Side-chain changes in a nanobody directed at a bacterial reductase

The target is a bacterial 3-oxoacyl-(acyl-carrier-protein) reductase.

Target sequence: MRARGWGRIVNISSVAARTAGVVGVHYNAAKAGLEGLTRGYAARLASAGITVNAIAPGPIDTDMAEPLRHTEAFKRIPVGRLGAPTEVAQAVLMVLANAFLTGQTIGVNGGVRLD

Starting nanobody sequence, numbered sequentially: QVQLVESGGGPVEAGGSLRLSCAASGRTSSIDIMAWFRQAPGKEREFLSVLLVEFGLASIADSVKGRFTMSRDPAKITVYLQMNGLKPEDTAVYYCAATQIRGGLIILSTGGYNDWGQGTQVTVSS

Predicted structure:
Amino acid sequence: MRARGWGRIVNISSVAARTAGVVGVHYNAAKAGLEGLTRGYAARLASAGITVNAIAPGPIDTDMAEPLRHTEAFKRIPVGRLGAPTEVAQAVLMVLANAFLTGQTIGVNGGVRLD
Amino acid sequence: QVQLVESGGGPVEAGGSLRLSCAASGRTSSIDIMAWFRQAPGKEREFLSVLLVEFGLASIADSVKGRFTMSRDPAKITVYLQMNGLKPEDTAVYYCAATQIRGGLIILSTGGYNDWGQGTQVTVSS
């Protein structure tokens, strides 16, 4: 990869997606681990023209989010709705397109977690 | 196990347009991402665009933004590269590539794509 001068690695947090609507400890722990891995690889691969980023989705409108729709936690999402899968996809595209963006974990969560 | 066939290349005058096609066959259900690259003589392969197949969403490299767009045929696994305002420096072999997302991990480099087409030559004359 280093000889080619271009690369992209994107990790979508499966813990956040699998626990859609779980706020607090699980989200924070999964995010912290994702951040550490992302930073480590980004630092090692940057000179080869490879960026490494993570997307940390919050509550997304999928079959896994159905139980969440009837909770008080759902009512407290600051943007007032679940995110669409396409909104996560748009964040993926953004990190793929930007060669200066590396080593970052980007939350796409409707304001559930403010970093 | 996935075959990719590019078409639509050829000679074109500067300022002209071409639309490249890439048709996928075989185990196309395993394709999550399709991309376009090009390789000019004596240069390394250059990333041009990527499309997330499920969503029909594409991103275009800054070097060709505003002139090139990527799209797909929703009825089949075929992607297009619309190239407008062509310049002599766009002369290259254009390649289609495809890969699968595994375990939430996306690895996009020339070495990270599972399948490549044979390429189609675009030649832009002044």
């Amino acid at each position: 990869m280093r000889a080619r001068g271009w690369g992209r690695i994107v990790n979508i947090s499966s813990v956040a997606a699998r626990t859609a609507g779980v706020v607090g400890v699980h989200y924070n722990a999964a995010k912290a681990g994702l951040e550490g891995l992302t930073r480590g690889y980004a630092a090692r691969l940057a000179s080869a023209g490879i960026t490494v980023n993570a997307i940390a989705p919050g509550p997304i409108d999928t079959d896994m989010a159905e139980p969440l729709r009837h909770t008080e936690a759902f009512k407290r999402i600051p943007v007032g709705r679940l995110g669409a899968p396409t909104e996560v996809a748009q964040a993926v595209l953004m990190v793929l397109a930007n060669a200066f963006l590396t080593g970052q974990t980007i939350g796409v969560n409707g304001g559930v977690r403010l970093d | 196990q996935v075959q990719l066939v590019e078409s639509g290349g050829g000679p074109v005058e500067a300022g002209g347009s071409l639309r490249l096609s890439c048709a996928a066959s075989g185990r196309t259900s395993s394709i999550d991402i399709m991309a376009w690259f090009r390789q000019a003589p004596g240069k390394e392969r250059e990333f041009l665009s990527v499309l997330l197949v499920e969503f029909g969403l594409a991103s275009i490299a800054d070097s060709v933004k505003g002139r090139f767009t990527m799209s797909r045929d929703p009825a089949k696994i075929t992607v297009y590269l619309q190239m407008n305002g062509l310049k002599p420096e766009d002369t290259a072999v254009y390649y289609c590539a495809a890969t699968q997302i595994r375990g939430g991990l996306i690895i996009l480099s020339t070495g990270g794509y599972n399948d490549w087409g044979q390429g189609t030559q675009v030649t832009v004359s002044s």

All structures and effects on binding described here are computed estimates, not experimental measurements.

The starting design is the template, and the first variant changes A to S at position 58, in CDR2. When this change is modeled, the stability of the complex is essentially unaffected. Both alanine and serine only graze target L93, so the added hydroxyl appears to have little to gain or disturb. The template is kept.

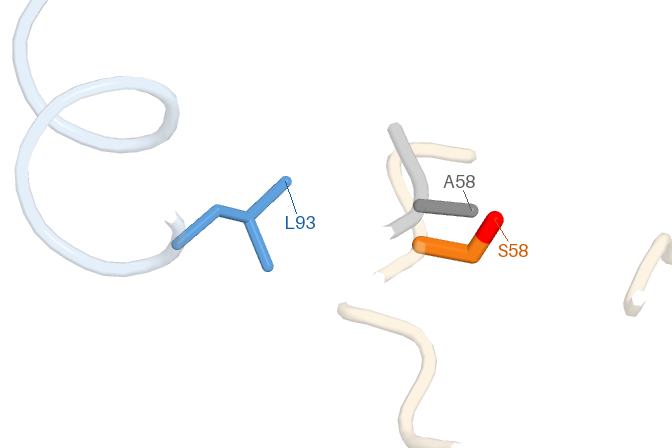
A to S at position 58 beside target L93, with the old side chain gray, the new one orange and target residues blue. Each close-up shows one of several predicted models, with close polar atoms joined by dashes; the text goes by what most predictions agree on, which may be fewer bonds.

For the variant with G to L at position 104, in CDR3, the interface is predicted to bind far worse. The glycine forms a backbone hydrogen bond with I12 in a target strand, whereas with leucine no reliable binding arrangement emerges. This site may need glycine's small size or its unusual backbone freedom.

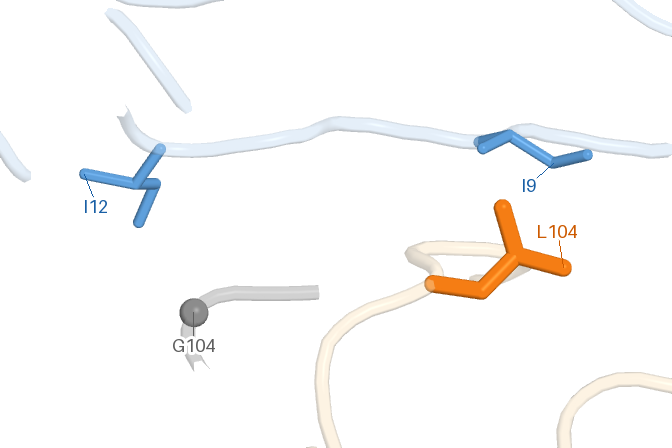
G to L at position 104, overlaid on the template's pose, with target I9 and I12.

With L to M at position 108, also in CDR3, predicted binding deteriorates sharply. The leucine lies against target W6 and L96 while its backbone hydrogen-bonds to that of target R8. The methionine variant cannot be placed with confidence. Both side chains are hydrophobic, which suggests that leucine's branched shape matters too.

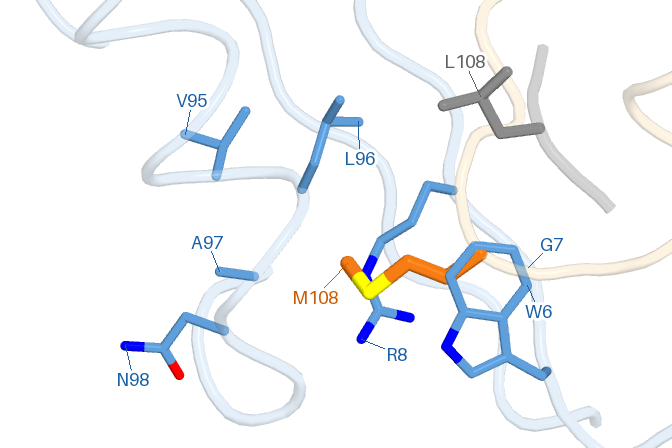
L to M at position 108, overlaid on the template's pose, with target W6, R8, L96 and their neighbors.

In the variant with I to R at position 106, modeled recognition of the target is far poorer than in the template. The isoleucine touches target V10 and pairs with it through a backbone hydrogen bond. Arginine leaves no dependable pose, plausibly because a long, charged side chain suits this nonpolar strand surface badly.

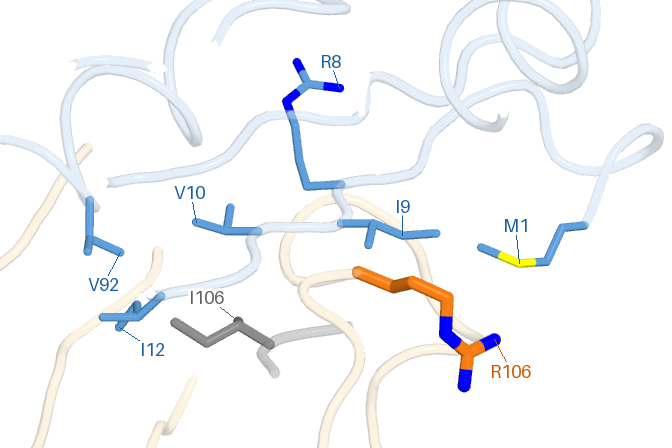
I to R at position 106, overlaid on the template's pose, with target V10 and surrounding residues.

Relative to the template, combining L to I at position 105, I to V at position 106 and S to N at position 109 weakens the predicted association. Binder V106 preserves the interactions with target V10, and binder L108 gains contact with target R8. However, residue 105 moves from target N11 to L34, and residue 109 gives up target M1 for a light touch on W6 and I50. The loss cannot be assigned to any one change.

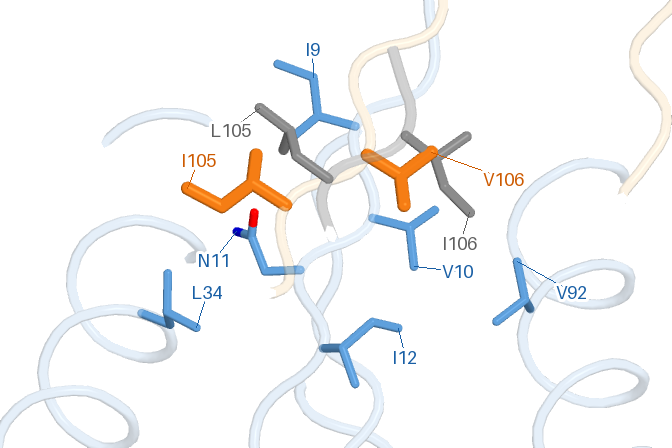
I to V at position 106 and L to I at position 105, with target I9 through I12, L34 and V92.

The next variant is built from the same template, with G to E at position 104, I to Y at position 106 and L to A at position 108. It is predicted to be much the weaker binder, and its placement is uncertain. All the altered residues normally hydrogen-bond to the target strand. Changing their sizes together probably spoils the side-chain fit that supports this pairing.

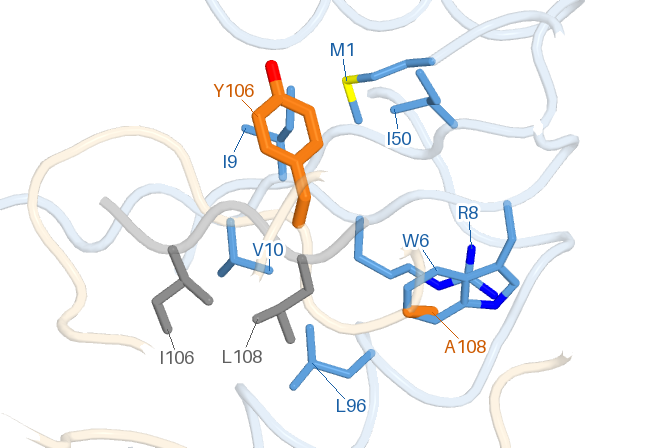
L to A at position 108 and I to Y at position 106, overlaid on the template's pose, with target W6, V10, L96 and nearby residues.

When L to D at position 57 is modeled, the complex is destabilized. This CDR2 leucine rests on A89 and L93 of a target helix. Aspartate instead hydrogen-bonds to target Q90, and the nanobody binds in a different pose. The new polar bond apparently does not repay the lost hydrophobic contact.

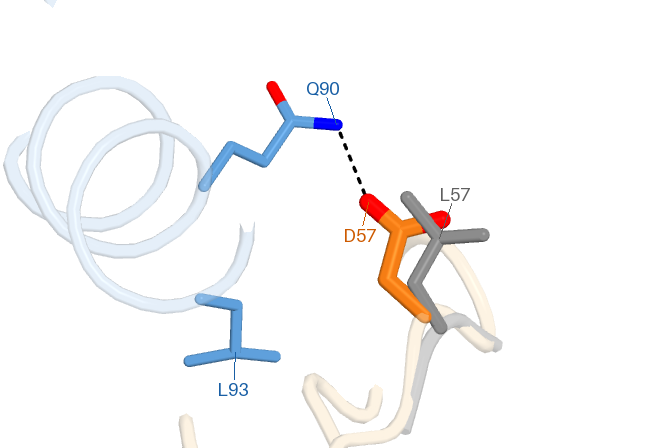
L to D at position 57, with the template overlaid on the variant's pose, near target Q90 and L93.

For the variant with L to P at position 52, G to D at position 104 and I to Q at position 107, the computed interface binds far worse. No credible pose remains. In the template, L52 covers target A89, V92 and L93, G104 bonds to target I12, and I107 meets target I9. Proline's backbone constraint, the loss of glycine or glutamine's polarity could each be responsible.

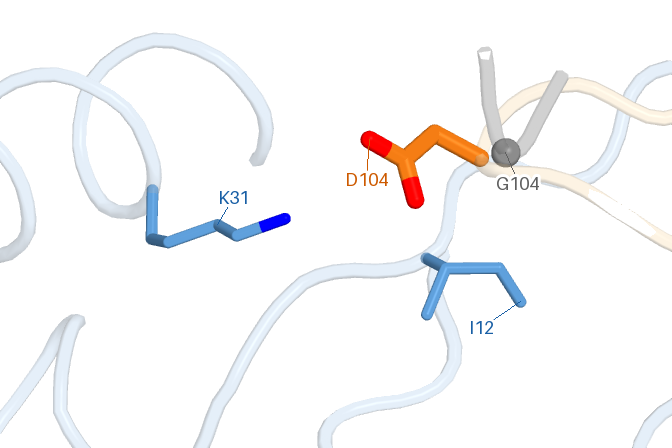
G to D at position 104, with target I12 and K31.

With A to S at position 58, G to D at position 103 and I to V at position 107, predicted binding improves greatly. Locally, little differs: S58 still grazes target L93, residue 103 has no lasting target contact, and the smaller V107 still meets target I9.

Elsewhere, binder F37 gains contact with target W6, binder V50 reaches target L96, and binder T110 forms a backbone hydrogen bond with W6. Meanwhile, binder L57, L108 and S109 lose their packing against target A89, L96 and M1, respectively. A resettling of the interface may explain the gain. The serine was neutral alone, and the other changes are not tested separately. This variant becomes the template, with all three changes carried forward.

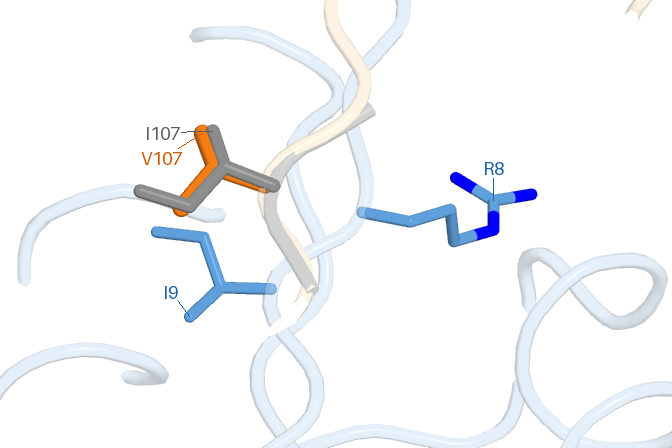
I to V at position 107, with target R8 and I9.

In the variant with F to T at position 55, L to N at position 57 and G to Y at position 104, predicted recognition is far poorer than in the new template. Binder F55 had covered target P85, T86 and A89, but threonine only brushes Q90. Residue 57 remains peripheral, and Y104 loses the bond to target I12.

The pose shifts, bringing binder L52 against target Q90 and letting binder E54 hydrogen-bond to target T86. These gains seem insufficient, since binder F37, V50 and L52 part from target W6, L96 and V92, respectively.

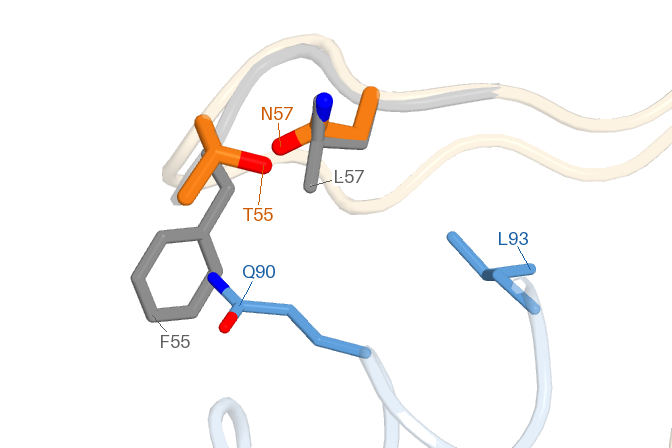
F to T at position 55 and L to N at position 57, with the template overlaid on the variant's pose, near target Q90 and L93.

Relative to the template, combining L to E at position 57, S to G at position 58 and S to P at position 109 greatly weakens the modeled association. The original residues touch the target only lightly, yet the variant has no trustworthy pose. Charge beside the target helix, or altered backbone flexibility in either loop, may be the cause.

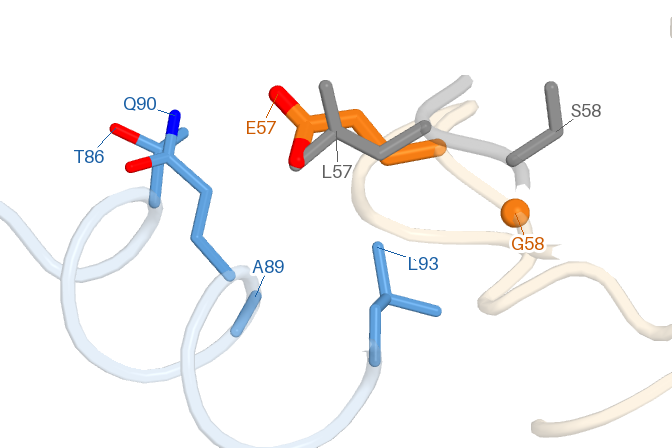
L to E at position 57 and S to G at position 58, with target T86, A89, Q90 and L93.

Another variant is built with F to Y at position 55, S to K at position 59 and I to L at position 106. It is expected to be by far the weaker binder. The pose shifts, and residue 59 moves from the edge of target L93 and A97 onto W6. Neither Y55 nor L106 holds a stable target contact, and binder L52 loses target V92. Both the helix and strand contacts suffer, although the individual causes remain unresolved.

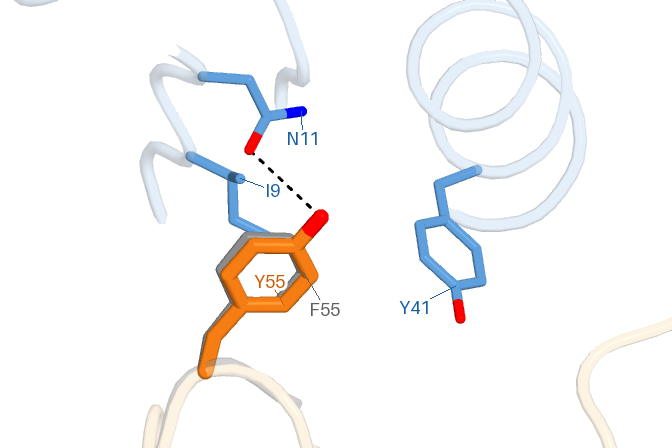
F to Y at position 55, with the template overlaid on the variant's pose, near target I9, N11 and Y41.

When F to I at position 55, G to S at position 104 and S to Q at position 109 are modeled together, the complex is strongly destabilized. Its geometry is too uncertain to assign new contacts. Removing the aromatic ring from the target helix, or the glycine that bonds to target I12, probably matters more than altering the lightly engaged S109.

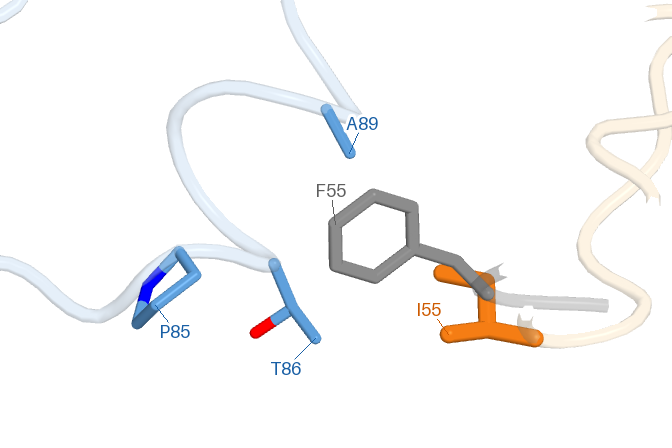
F to I at position 55, overlaid on the template's pose, with target P85, T86 and A89.

For the variant with R to S at position 102, L to I at position 105 and S to L at position 109, the interface is predicted to bind about as well as before. Residue 102 has no persistent target contact in either form. Residue 105 loosens its contact with target N11, while residue 109, which only skimmed target W6 and G7, now sits against G7 and I50. These effects may cancel, or each may be small. The template is kept.

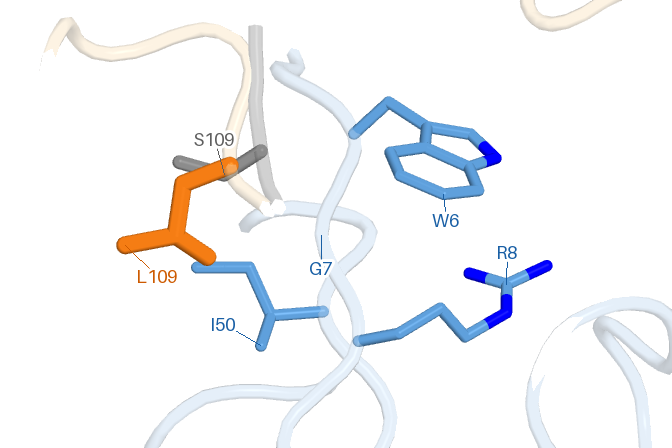
S to L at position 109, with target W6, G7, R8 and I50.

With L to Y at position 57, predicted binding deteriorates severely. Tyrosine presses against target A89, Q90 and L93, which leucine only skims, and binder L108 gains contact with target R8 and L96. However, binder F37, V50 and L52 lose target W6, L96 and L93, respectively. The larger ring may improve its own packing by displacing more valuable contacts.

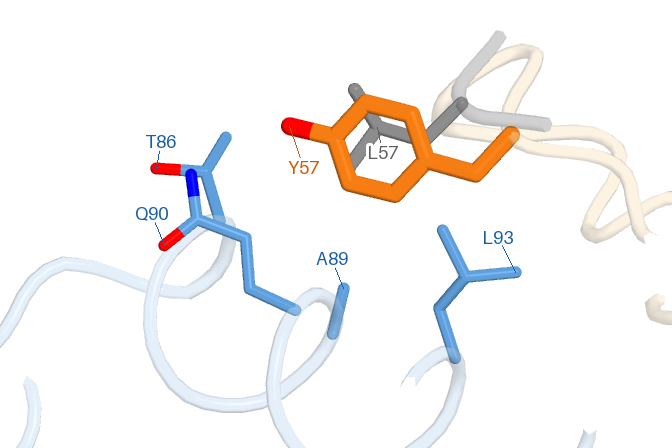
L to Y at position 57, with target T86, A89, Q90 and L93.

In the variant with Y to D at position 113, in CDR3, predicted recognition is improved over the template. Neither residue makes sustained contact with the target, so the contacts do not explain the gain. The change is carried forward.

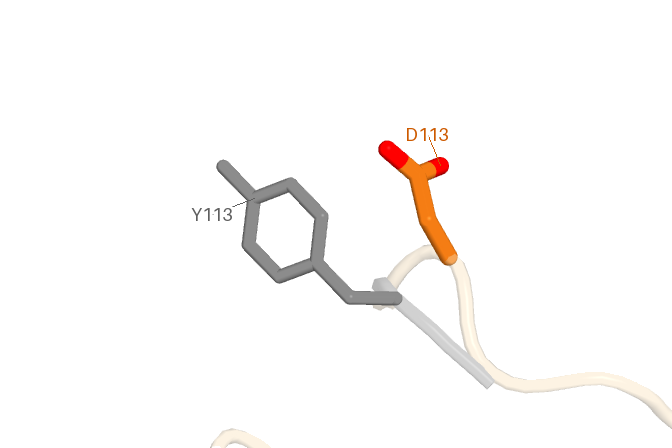
Y to D at position 113, with no target residue close enough to be drawn.

This variant is the best design overall. It carries S58, D103, V107 and D113, has a confidently modeled interface, and is predicted to bind far better than the starting design.

Final nanobody sequence: QVQLVESGGGPVEAGGSLRLSCAASGRTSSIDIMAWFRQAPGKEREFLSVLLVEFGLSSIADSVKGRFTMSRDPAKITVYLQMNGLKPEDTAVYYCAATQIRDGLIVLSTGGDNDWGQGTQVTVSS

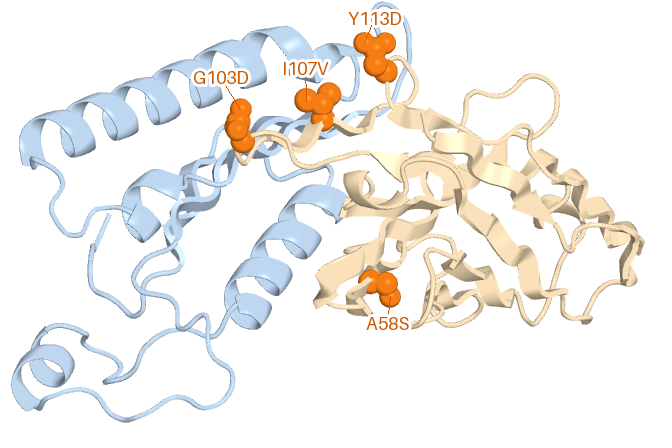
The final complex, with the target pale blue, the nanobody pale orange and the changed side chains as orange spheres.

Against this target, the predictions favor a CDR3 that pairs with the strand from target R8 to I12, through the backbones of binder residues 104, 106 and 108. They favor glycine at 104, isoleucine at 106 and leucine at 108, with aliphatic residues between them, as in L105 and V107. Binder F37, F47, L108 and T110 gather around target W6.

On the target helix, the predictions favor hydrophobic cover from binder V50, L52 and F55, with S59 against target L93 and a medium-sized leucine at 57. Positions 58, 102 and 109 allow some variation, and the best design has aspartates at 103 and 113, outside the direct contacts.

The changes to avoid are any replacement of G104, charge at 106, methionine at 108, and an acidic or bulky aromatic side chain at 57. F55 is also best retained, although it was only altered alongside other residues. A new local contact is not favored when it costs the packing on target W6 and the helix.